# Designing a minibinder against a DUF4279 domain-containing protein

How can one small protein complement a surface that mixes charge with aromatic rings? The site on this target, a DUF4279 domain-containing protein from Pseudomonadota, presents arginines, tyrosines, a proline-bearing ridge and a few acidic groups. A partner must cover the rings while satisfying the polar atoms it takes away from water.

Target sequence: MPFDTYAYFYVRDFEGKAEQVTDLLKLTPTRTWMKGELGPANRPRKFSNWELQSSLPRTEAFQDRHLVTLLEALEGRREQILEAVSKYKCGLQGVGYYTNENPGFHMDSQLISRIAALGLSVDFDLYCNCEHDDPGA

Starting binder, 90 residues: MDDDDAVLLGTIRVDKGSAVLYSLNVFEVRDEDGETSYVLYFQDDLDSIEYSDVEAFEAAYDAVLEYFKGVAEKDPDARLVIRRYRRRRR

Predicted structure:
Amino acid sequence: MPFDTYAYFYVRDFEGKAEQVTDLLKLTPTRTWMKGELGPANRPRKFSNWELQSSLPRTEAFQDRHLVTLLEALEGRREQILEAVSKYKCGLQGVGYYTNENPGFHMDSQLISRIAALGLSVDFDLYCNCEHDDPGA
Amino acid sequence: MDDDDAVLLGTIRVDKGSAVLYSLNVFEVRDEDGETSYVLYFQDDLDSIEYSDVEAFEAAYDAVLEYFKGVAEKDPDARLVIRRYRRRRR
């Protein structure tokens, strides 16, 4: 099944180096950049960014599984996450591209409670190009 | 006004293992008058550029593609991934 799905925890708008966020959280980031660093098309990055991305494969279609995997890493650092949330812009981001079927999106009450307990918002950027195949077109 | 229709035409991405390092989404947008524009959405920057001129759009798309190719050439563990989705019409 052609799924391209990932999710990440982010810390943004910190003023120091990304290593300061690493030192606070004791987690190894997947991706970082500094505000003003040149990115794609020579565009300066608009904000500083520190991310921990889900280690699950992109073929894992269900967003809640990616989020649960992230929470398992974050919950061991609850106090540090709460400190980061108090100081910086933090949250969870799901991203998904679907072509053949829409697996749906579901978060049970336990998952919702675990996210809220860390003070995190969650956003989704999901695209379904799951057009009906029409062989008689 | 948010009565525009947007269709995802494709993506360009640089991956490293399971991680996403760079991501561009490409949209075709039609307004309520039927006028077409194109959007380069830099998902990792939460920022977009809209083009009404198809030649300007194609030049900008090519510039981003060349940047992503350069990243993948410099990092042997990085992989350039280009996806195209079903076109609405020819």

All structures and binding outcomes here are computed, and none has been tested by experiment. Each variant is made from, and compared with, the best design so far, called the template. Mutations always refer to the binder.

## 1. Phe42Lys + Gln43Glu

Binder Phe42 rests on target Pro40 and Arg43, while Gln43 hydrogen-bonds to target Tyr6 and Tyr8. The variant is predicted to bind much more weakly, and no reliable complex emerges. Lysine may be repelled by target Arg43, and glutamate cannot donate hydrogen bonds as glutamine does; either could be responsible.

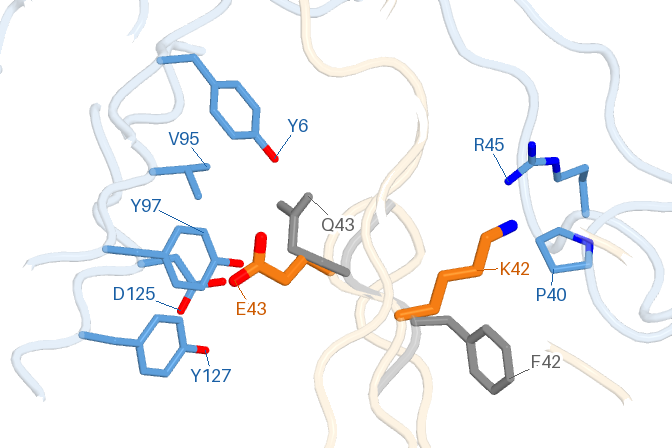
Gln43Glu and Phe42Lys laid onto the template's pose near target Tyr6, Pro40 and Tyr97, with old side chains gray, new ones orange and target residues blue. Each close-up shows one of several predicted models, with close polar atoms joined by dashes; the description keeps to bonds found in a majority of the models.

## 2. Phe27Leu + Phe68Asn

The binder's two rings cover target Tyr127 and Pro40, respectively. Predicted binding is essentially unchanged, and the template stays. Both smaller replacements only graze their partners, but binder Asn25 now lies against target Tyr127, and Gln43 trades its hydrogen bond to target Tyr8 for bonds to Tyr97 and Asp125. These adjustments may compensate.

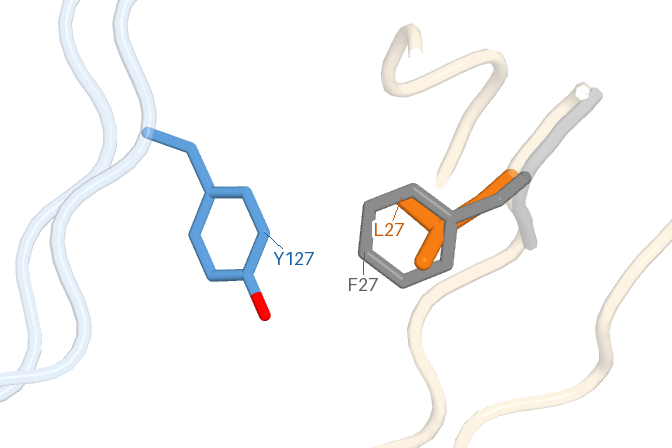
Phe27Leu beside target Tyr127.

## 3. Val20Leu + Arg83Asn

Binder Val20 sits against target Tyr6 and makes backbone hydrogen bonds to Arg31 and Gln53; binder Arg83 forms a salt bridge with target Asp4. This pair is predicted to bind far more weakly. Asn83 has no lasting contact, Leu20 loses the Arg31 bond, and binder Gly17 and Ala19 lose their backbone bonds to target Arg58. The longer leucine may displace the second strand, although the missing salt bridge could matter as much.

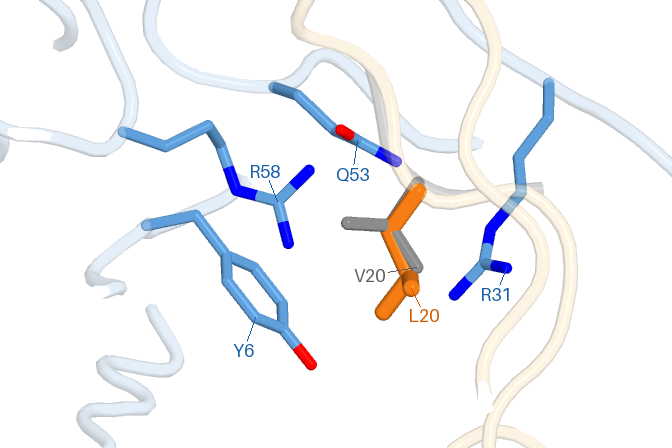
Val20Leu among target Tyr6, Arg31, Gln53 and Arg58.

## 4. Phe27Met + Phe42His + Asp45Glu + Asp47Asn

Binder Phe27 touches target Tyr127, and Phe42 touches Pro40 and Arg43. Of the binder's aspartates, Asp45 pairs with target Arg45, and Asp47 with Arg43 and Lys46. The variant is predicted to bind much more weakly, with no dependable placement on the target. Removing a negative charge beside two cations is one plausible cause among the four changes.

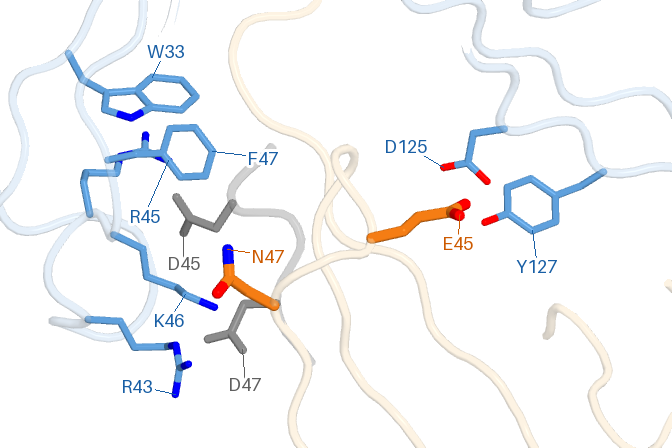
Asp45Glu and Asp47Asn laid onto the template's pose near target Arg43, Arg45 and Lys46.

## 5. Asp15Glu + Tyr22Ser

Binder Asp15 forms a salt bridge with target Arg58, and Tyr22 leans on target Pro40. The variant is predicted to bind about as tightly as the template, which is retained. Glu15 preserves the bridge but approaches the like charge of target Asp4. Ser22 leaves Pro40 and merely brushes target Arg31, suggesting that this ring is dispensable here.

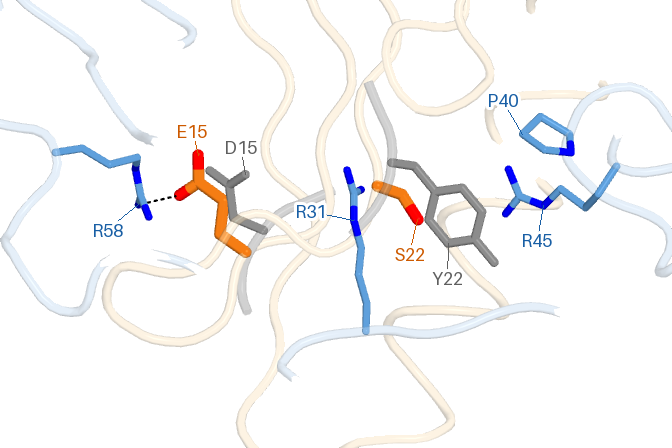
Asp15Glu and Tyr22Ser with target Arg31, Pro40, Arg45 and Arg58.

## 6. Asp15Glu + Leu46Met

Binder Asp15, the partner of target Arg58, changes alongside Leu46, which lies against target Phe47. Predicted binding again holds level, so neither mutation is kept. Glu15 still reaches Arg58, and Met46 still meets Phe47, probably because each retains the original chemical character.

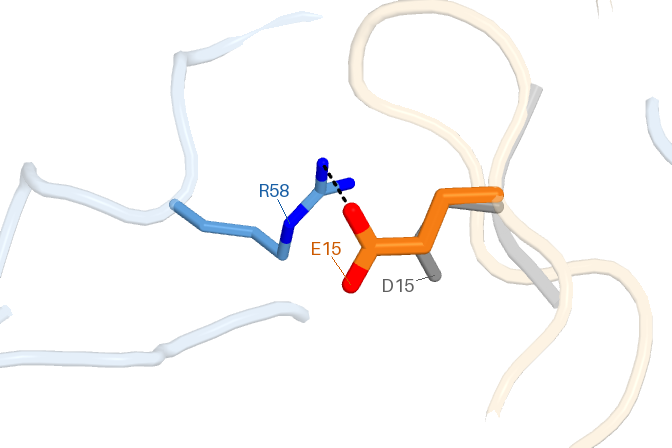
Asp15Glu beside target Arg58.

## 7. Phe42Tyr + Tyr67Phe

Binder Phe42, on target Pro40 and Arg43, gains a hydroxyl; helix residue Tyr67, on target Gly39 and Pro40, loses one. The variant is predicted to bind more tightly and becomes the template.

Tyr42 stays on Arg43, and Phe67 still covers Gly39 and Pro40. Binder Ala63 now touches target Ala41, Gln43 gains a hydrogen bond to target Asp125, and Asp44 packs against target Arg31 while giving up its bridge to Arg45. A less polar ring may let the helix settle against the ridge, but the two mutations cannot be credited separately.

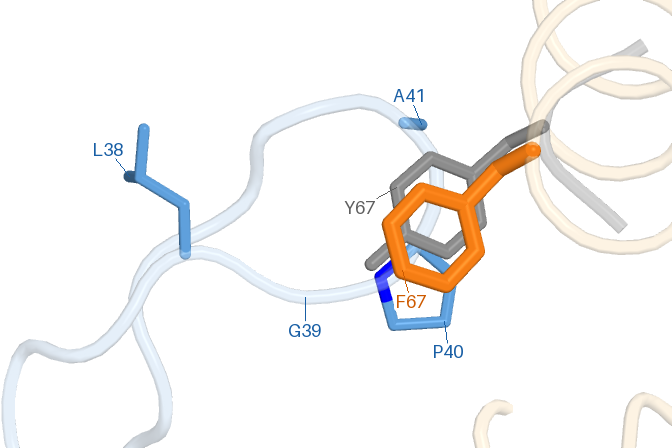
Tyr67Phe beside target Leu38, Gly39, Pro40 and Ala41.

## 8. Ala19Met + Leu21His + Tyr22His + Asp45Glu

Binder Ala19 and Leu21 make backbone hydrogen bonds to target Arg58 and Arg31, respectively; Tyr22 touches target Pro40, and Asp45 pairs with target Arg45. The result is predicted to bind far more weakly.

Met19 contacts target Thr30, Gln53 and Ser55, and Glu45 adds a bridge to target Arg43. However, His22 leaves Pro40, and binder residues 17, 19 and 20 each lose a backbone bond. Bulk at position 19 may pry the strand away, at a cost the new contacts cannot repay.

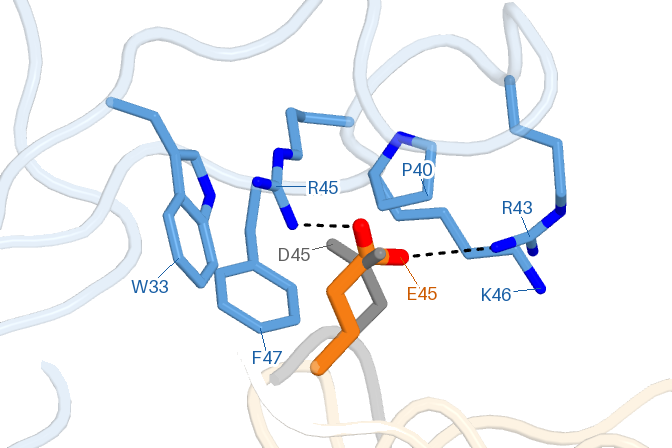
Asp45Glu near target Trp33, Arg43, Arg45 and Phe47.

## 9. Tyr22Ile + Asp44Glu + Asp47Gln + Arg88Asn

Binder Tyr22 touches target Pro40, Asp44 engages Arg31 and Trp33, and Asp47 bridges Arg43 and Lys46. Binder Arg88 has no stable partner. The variant is predicted to bind much more weakly and finds no convincing pose. As in variant 4, position 47 loses its charge, a suggestive parallel that the accompanying mutations leave unproven.

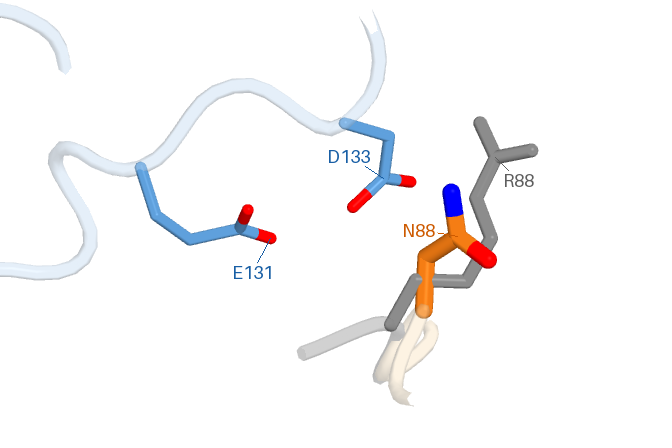
Arg88Asn laid onto the template's pose near target Glu131 and Asp133.

## 10. Ala19Gln + Leu21Glu + Ser23Phe + Phe67Tyr

Binder Ala19 and Leu21 supply backbone bonds to target Arg58 and Arg31, Ser23 grazes target Tyr6 and Tyr97, and Phe67 covers target Gly39 and Pro40. This combination is predicted to bind far more weakly.

Phe23 packs against both tyrosines, and the restored Tyr67 hydrogen-bonds to the Gly39 backbone. Yet Gln19 loses the Arg58 bond, binder Asn25 its bond to target Tyr127, and Gln43 its bond to target Tyr6. Larger side chains on the second strand may crowd this polar network.

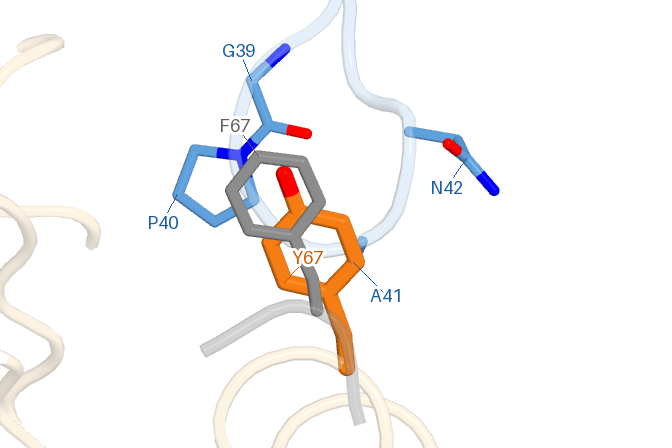
Phe67Tyr beside target Gly39, Pro40, Ala41 and Asn42.

## 11. Ser18Asp + Asp47Glu + Ala60Glu + Leu80Met

Binder Ser18 makes a backbone bond to target Arg58, and Asp47 pairs with target Arg43 and Lys46. Neither Ala60 nor Leu80 holds a target contact. The variant is predicted to bind more tightly, and all four mutations pass into the template.

Asp18 keeps the backbone bond and adds packing on target Pro57. Glu47 preserves both bridges, Glu60 forms another with Arg43, and Met80 remains off the interface. Added negative charge beside the target's arginines is a likely explanation, though no mutation is tested alone.

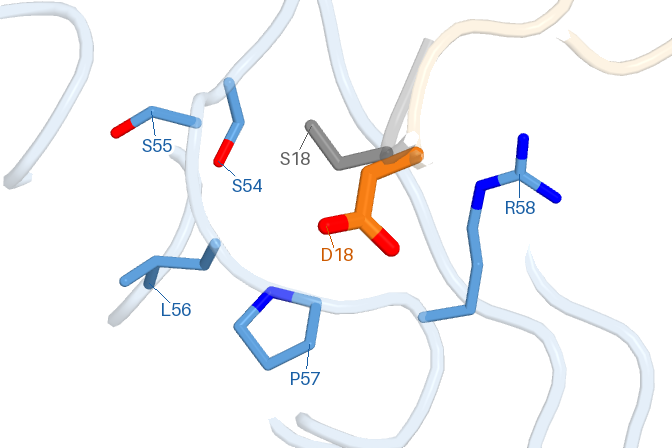
Ser18Asp beside target residues Ser54 through Arg58.

## 12. Ala19Arg + Ser23Thr + Glu60Met + Arg88Tyr

Binder Ala19 bonds through its backbone to target Arg58, Ser23 skims Tyr6 and Tyr97, and Glu60 pairs with Arg43. Binder Arg88 now hydrogen-bonds to the backbone of target Cys130. The variant is predicted to bind much more weakly, leaving its placement uncertain. Arg19 would bring bulk and positive charge near Arg58, while Met60 cannot form a salt bridge; both may contribute.

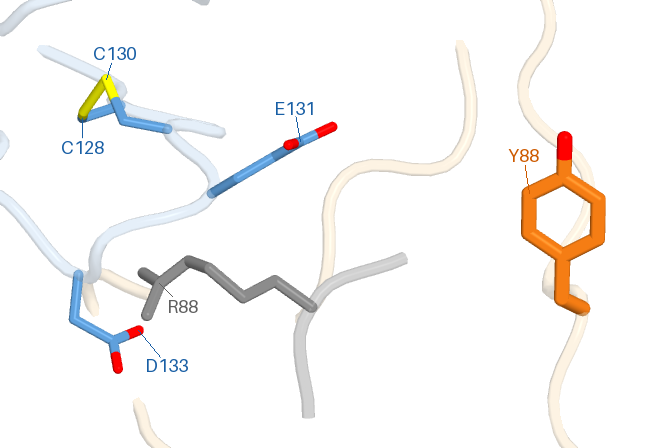
Arg88Tyr laid onto the template's pose near target Cys130, Glu131 and Asp133.

## 13. Arg13Lys + Leu46Tyr + Glu47Arg + Phe67His

Binder Arg13 pairs with target Asp4, Leu46 touches Phe47, Glu47 bridges Arg43 and Lys46, and Phe67 covers Gly39 and Pro40. The variant is predicted to bind more weakly.

Lys13 and His67 keep those contacts, and Tyr46 adds hydrogen bonds to target Tyr8 and Arg12. Arg47, however, replaces its salt bridges with a like-charge approach to Arg43. That reversal probably costs affinity in the model, perhaps cushioned by Tyr46 and by a new bond from Arg47 to the target Pro44 backbone.

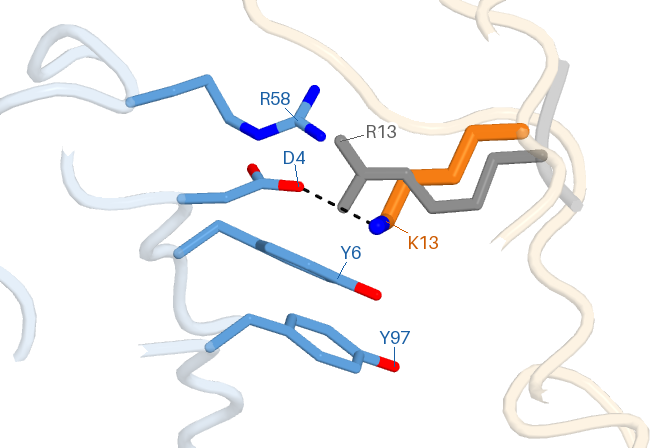
Arg13Lys among target Asp4, Tyr6, Arg58 and Tyr97.

## 14. Leu21Tyr + Leu46Val + Glu60Trp + Arg86Asn

Binder Leu21 makes a backbone bond to target Arg31, and Leu46 touches target Phe47. Binder Glu60 and Arg86 pair with target Arg43 and Glu131, respectively. Predicted to bind far more weakly, this variant yields no trustworthy complex. Lost charge pairing or the bulk of the new rings could be responsible.

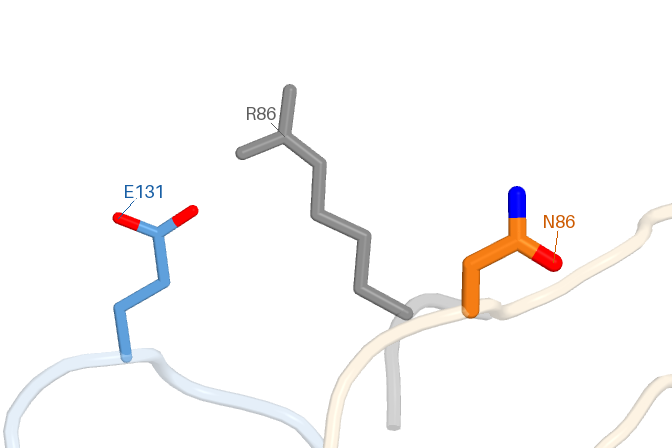
Arg86Asn laid onto the template's pose near target Glu131.

## 15. Asn25Phe + Asp45Tyr + Glu60Trp + Phe67Leu

Binder Asn25 hydrogen-bonds to target Tyr97 and Tyr127, Asp45 and Glu60 pair with target Arg45 and Arg43, and Phe67 covers the Pro40 ridge. The variant is predicted to bind much more weakly, and no credible pose is found. Bulky rings replace small or charged polar groups, probably leaving the target's tyrosines and arginines poorly satisfied.

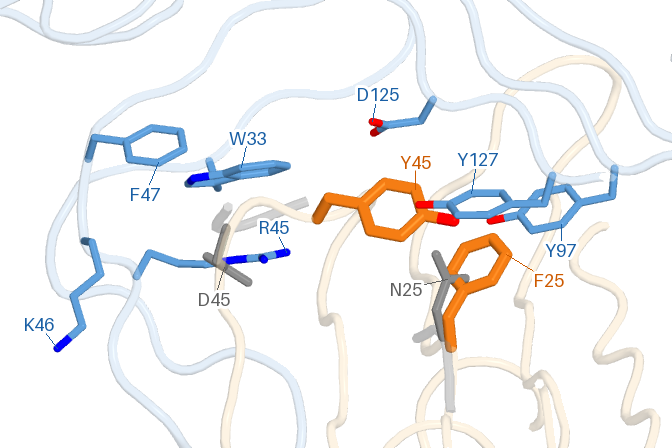
Asp45Tyr and Asn25Phe laid onto the template's pose near target Arg45, Tyr97 and Tyr127.

## 16. Asn25Tyr + Glu47Gln + Phe67Leu + Arg83Tyr

Binder Asn25 bonds to target Tyr97 and Tyr127, Glu47 pairs with Arg43 and Lys46, Phe67 covers Gly39 and Pro40, and Arg83 bridges to Asp4. These mutations give a design predicted to bind far more weakly.

Tyr25 packs on both tyrosines without hydrogen bonding, and Gln47 makes a hydrogen bond to Arg43 in place of its salt bridges. Leu67 shifts to target Ala41 and Asn42, while Tyr83 leaves Asp4 for Tyr97. The new packing apparently cannot replace the polar interactions.

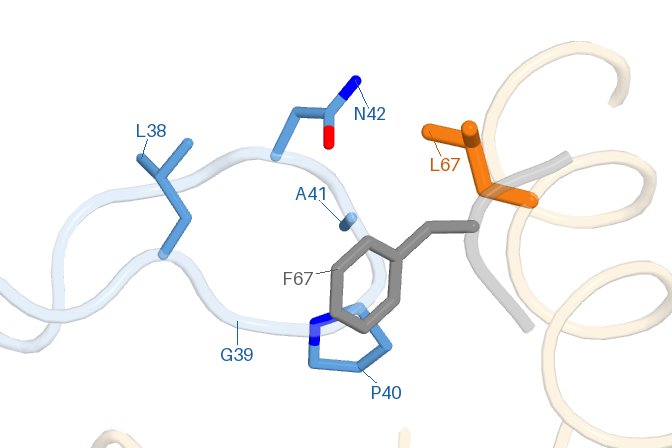
Phe67Leu beside target residues Leu38 through Asn42.

## What this target asks of a binder

The best design is variant 11, which carries Ser18Asp + Phe42Tyr + Asp47Glu + Ala60Glu + Tyr67Phe + Leu80Met. It has a confidently modelled interface and is predicted to bind more tightly than the starting binder.

Final sequence: MDDDDAVLLGTIRVDKGDAVLYSLNVFEVRDEDGETSYVLYYQDDLESIEYSDVEAFEAEYDAVLEFFKGVAEKDPDARMVIRRYRRRRR

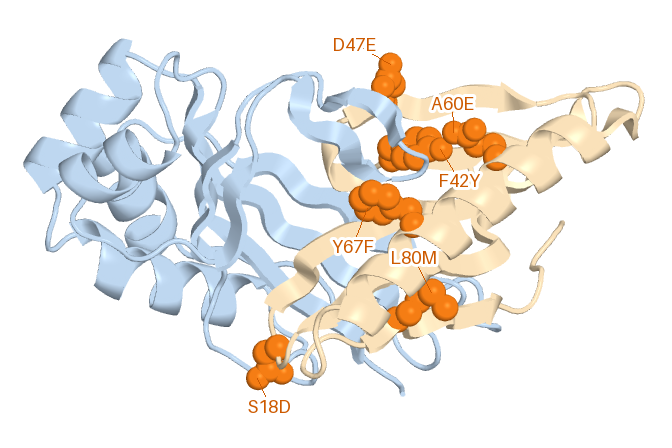
The final complex, with the target pale blue, the binder pale orange and side chains that differ from the start shown as orange spheres.

The predictions favor acidic binder residues at 15, 44, 45, 47 and 60, facing target Arg58, Arg31, Arg45, Lys46 and Arg43. Binder arginines at 13, 83 and 86 answer target Asp4 and Glu131. They also favor intact backbone bonding along binder residues 18 to 21, with compact Ala19 and Val20, and amides at 25 and 43 to hydrogen-bond with the target's tyrosines. Around target Pro40, the preferred rings are Tyr42 and Phe67, while binder positions 22, 27 and 68 tolerate at least one smaller replacement.

Because mutations come in groups, each preference is an inference. The changes to avoid, on these predictions, are enlarging position 19, neutralizing or reversing the charge at 47, and trading established hydrogen bonds or salt bridges for aromatic bulk.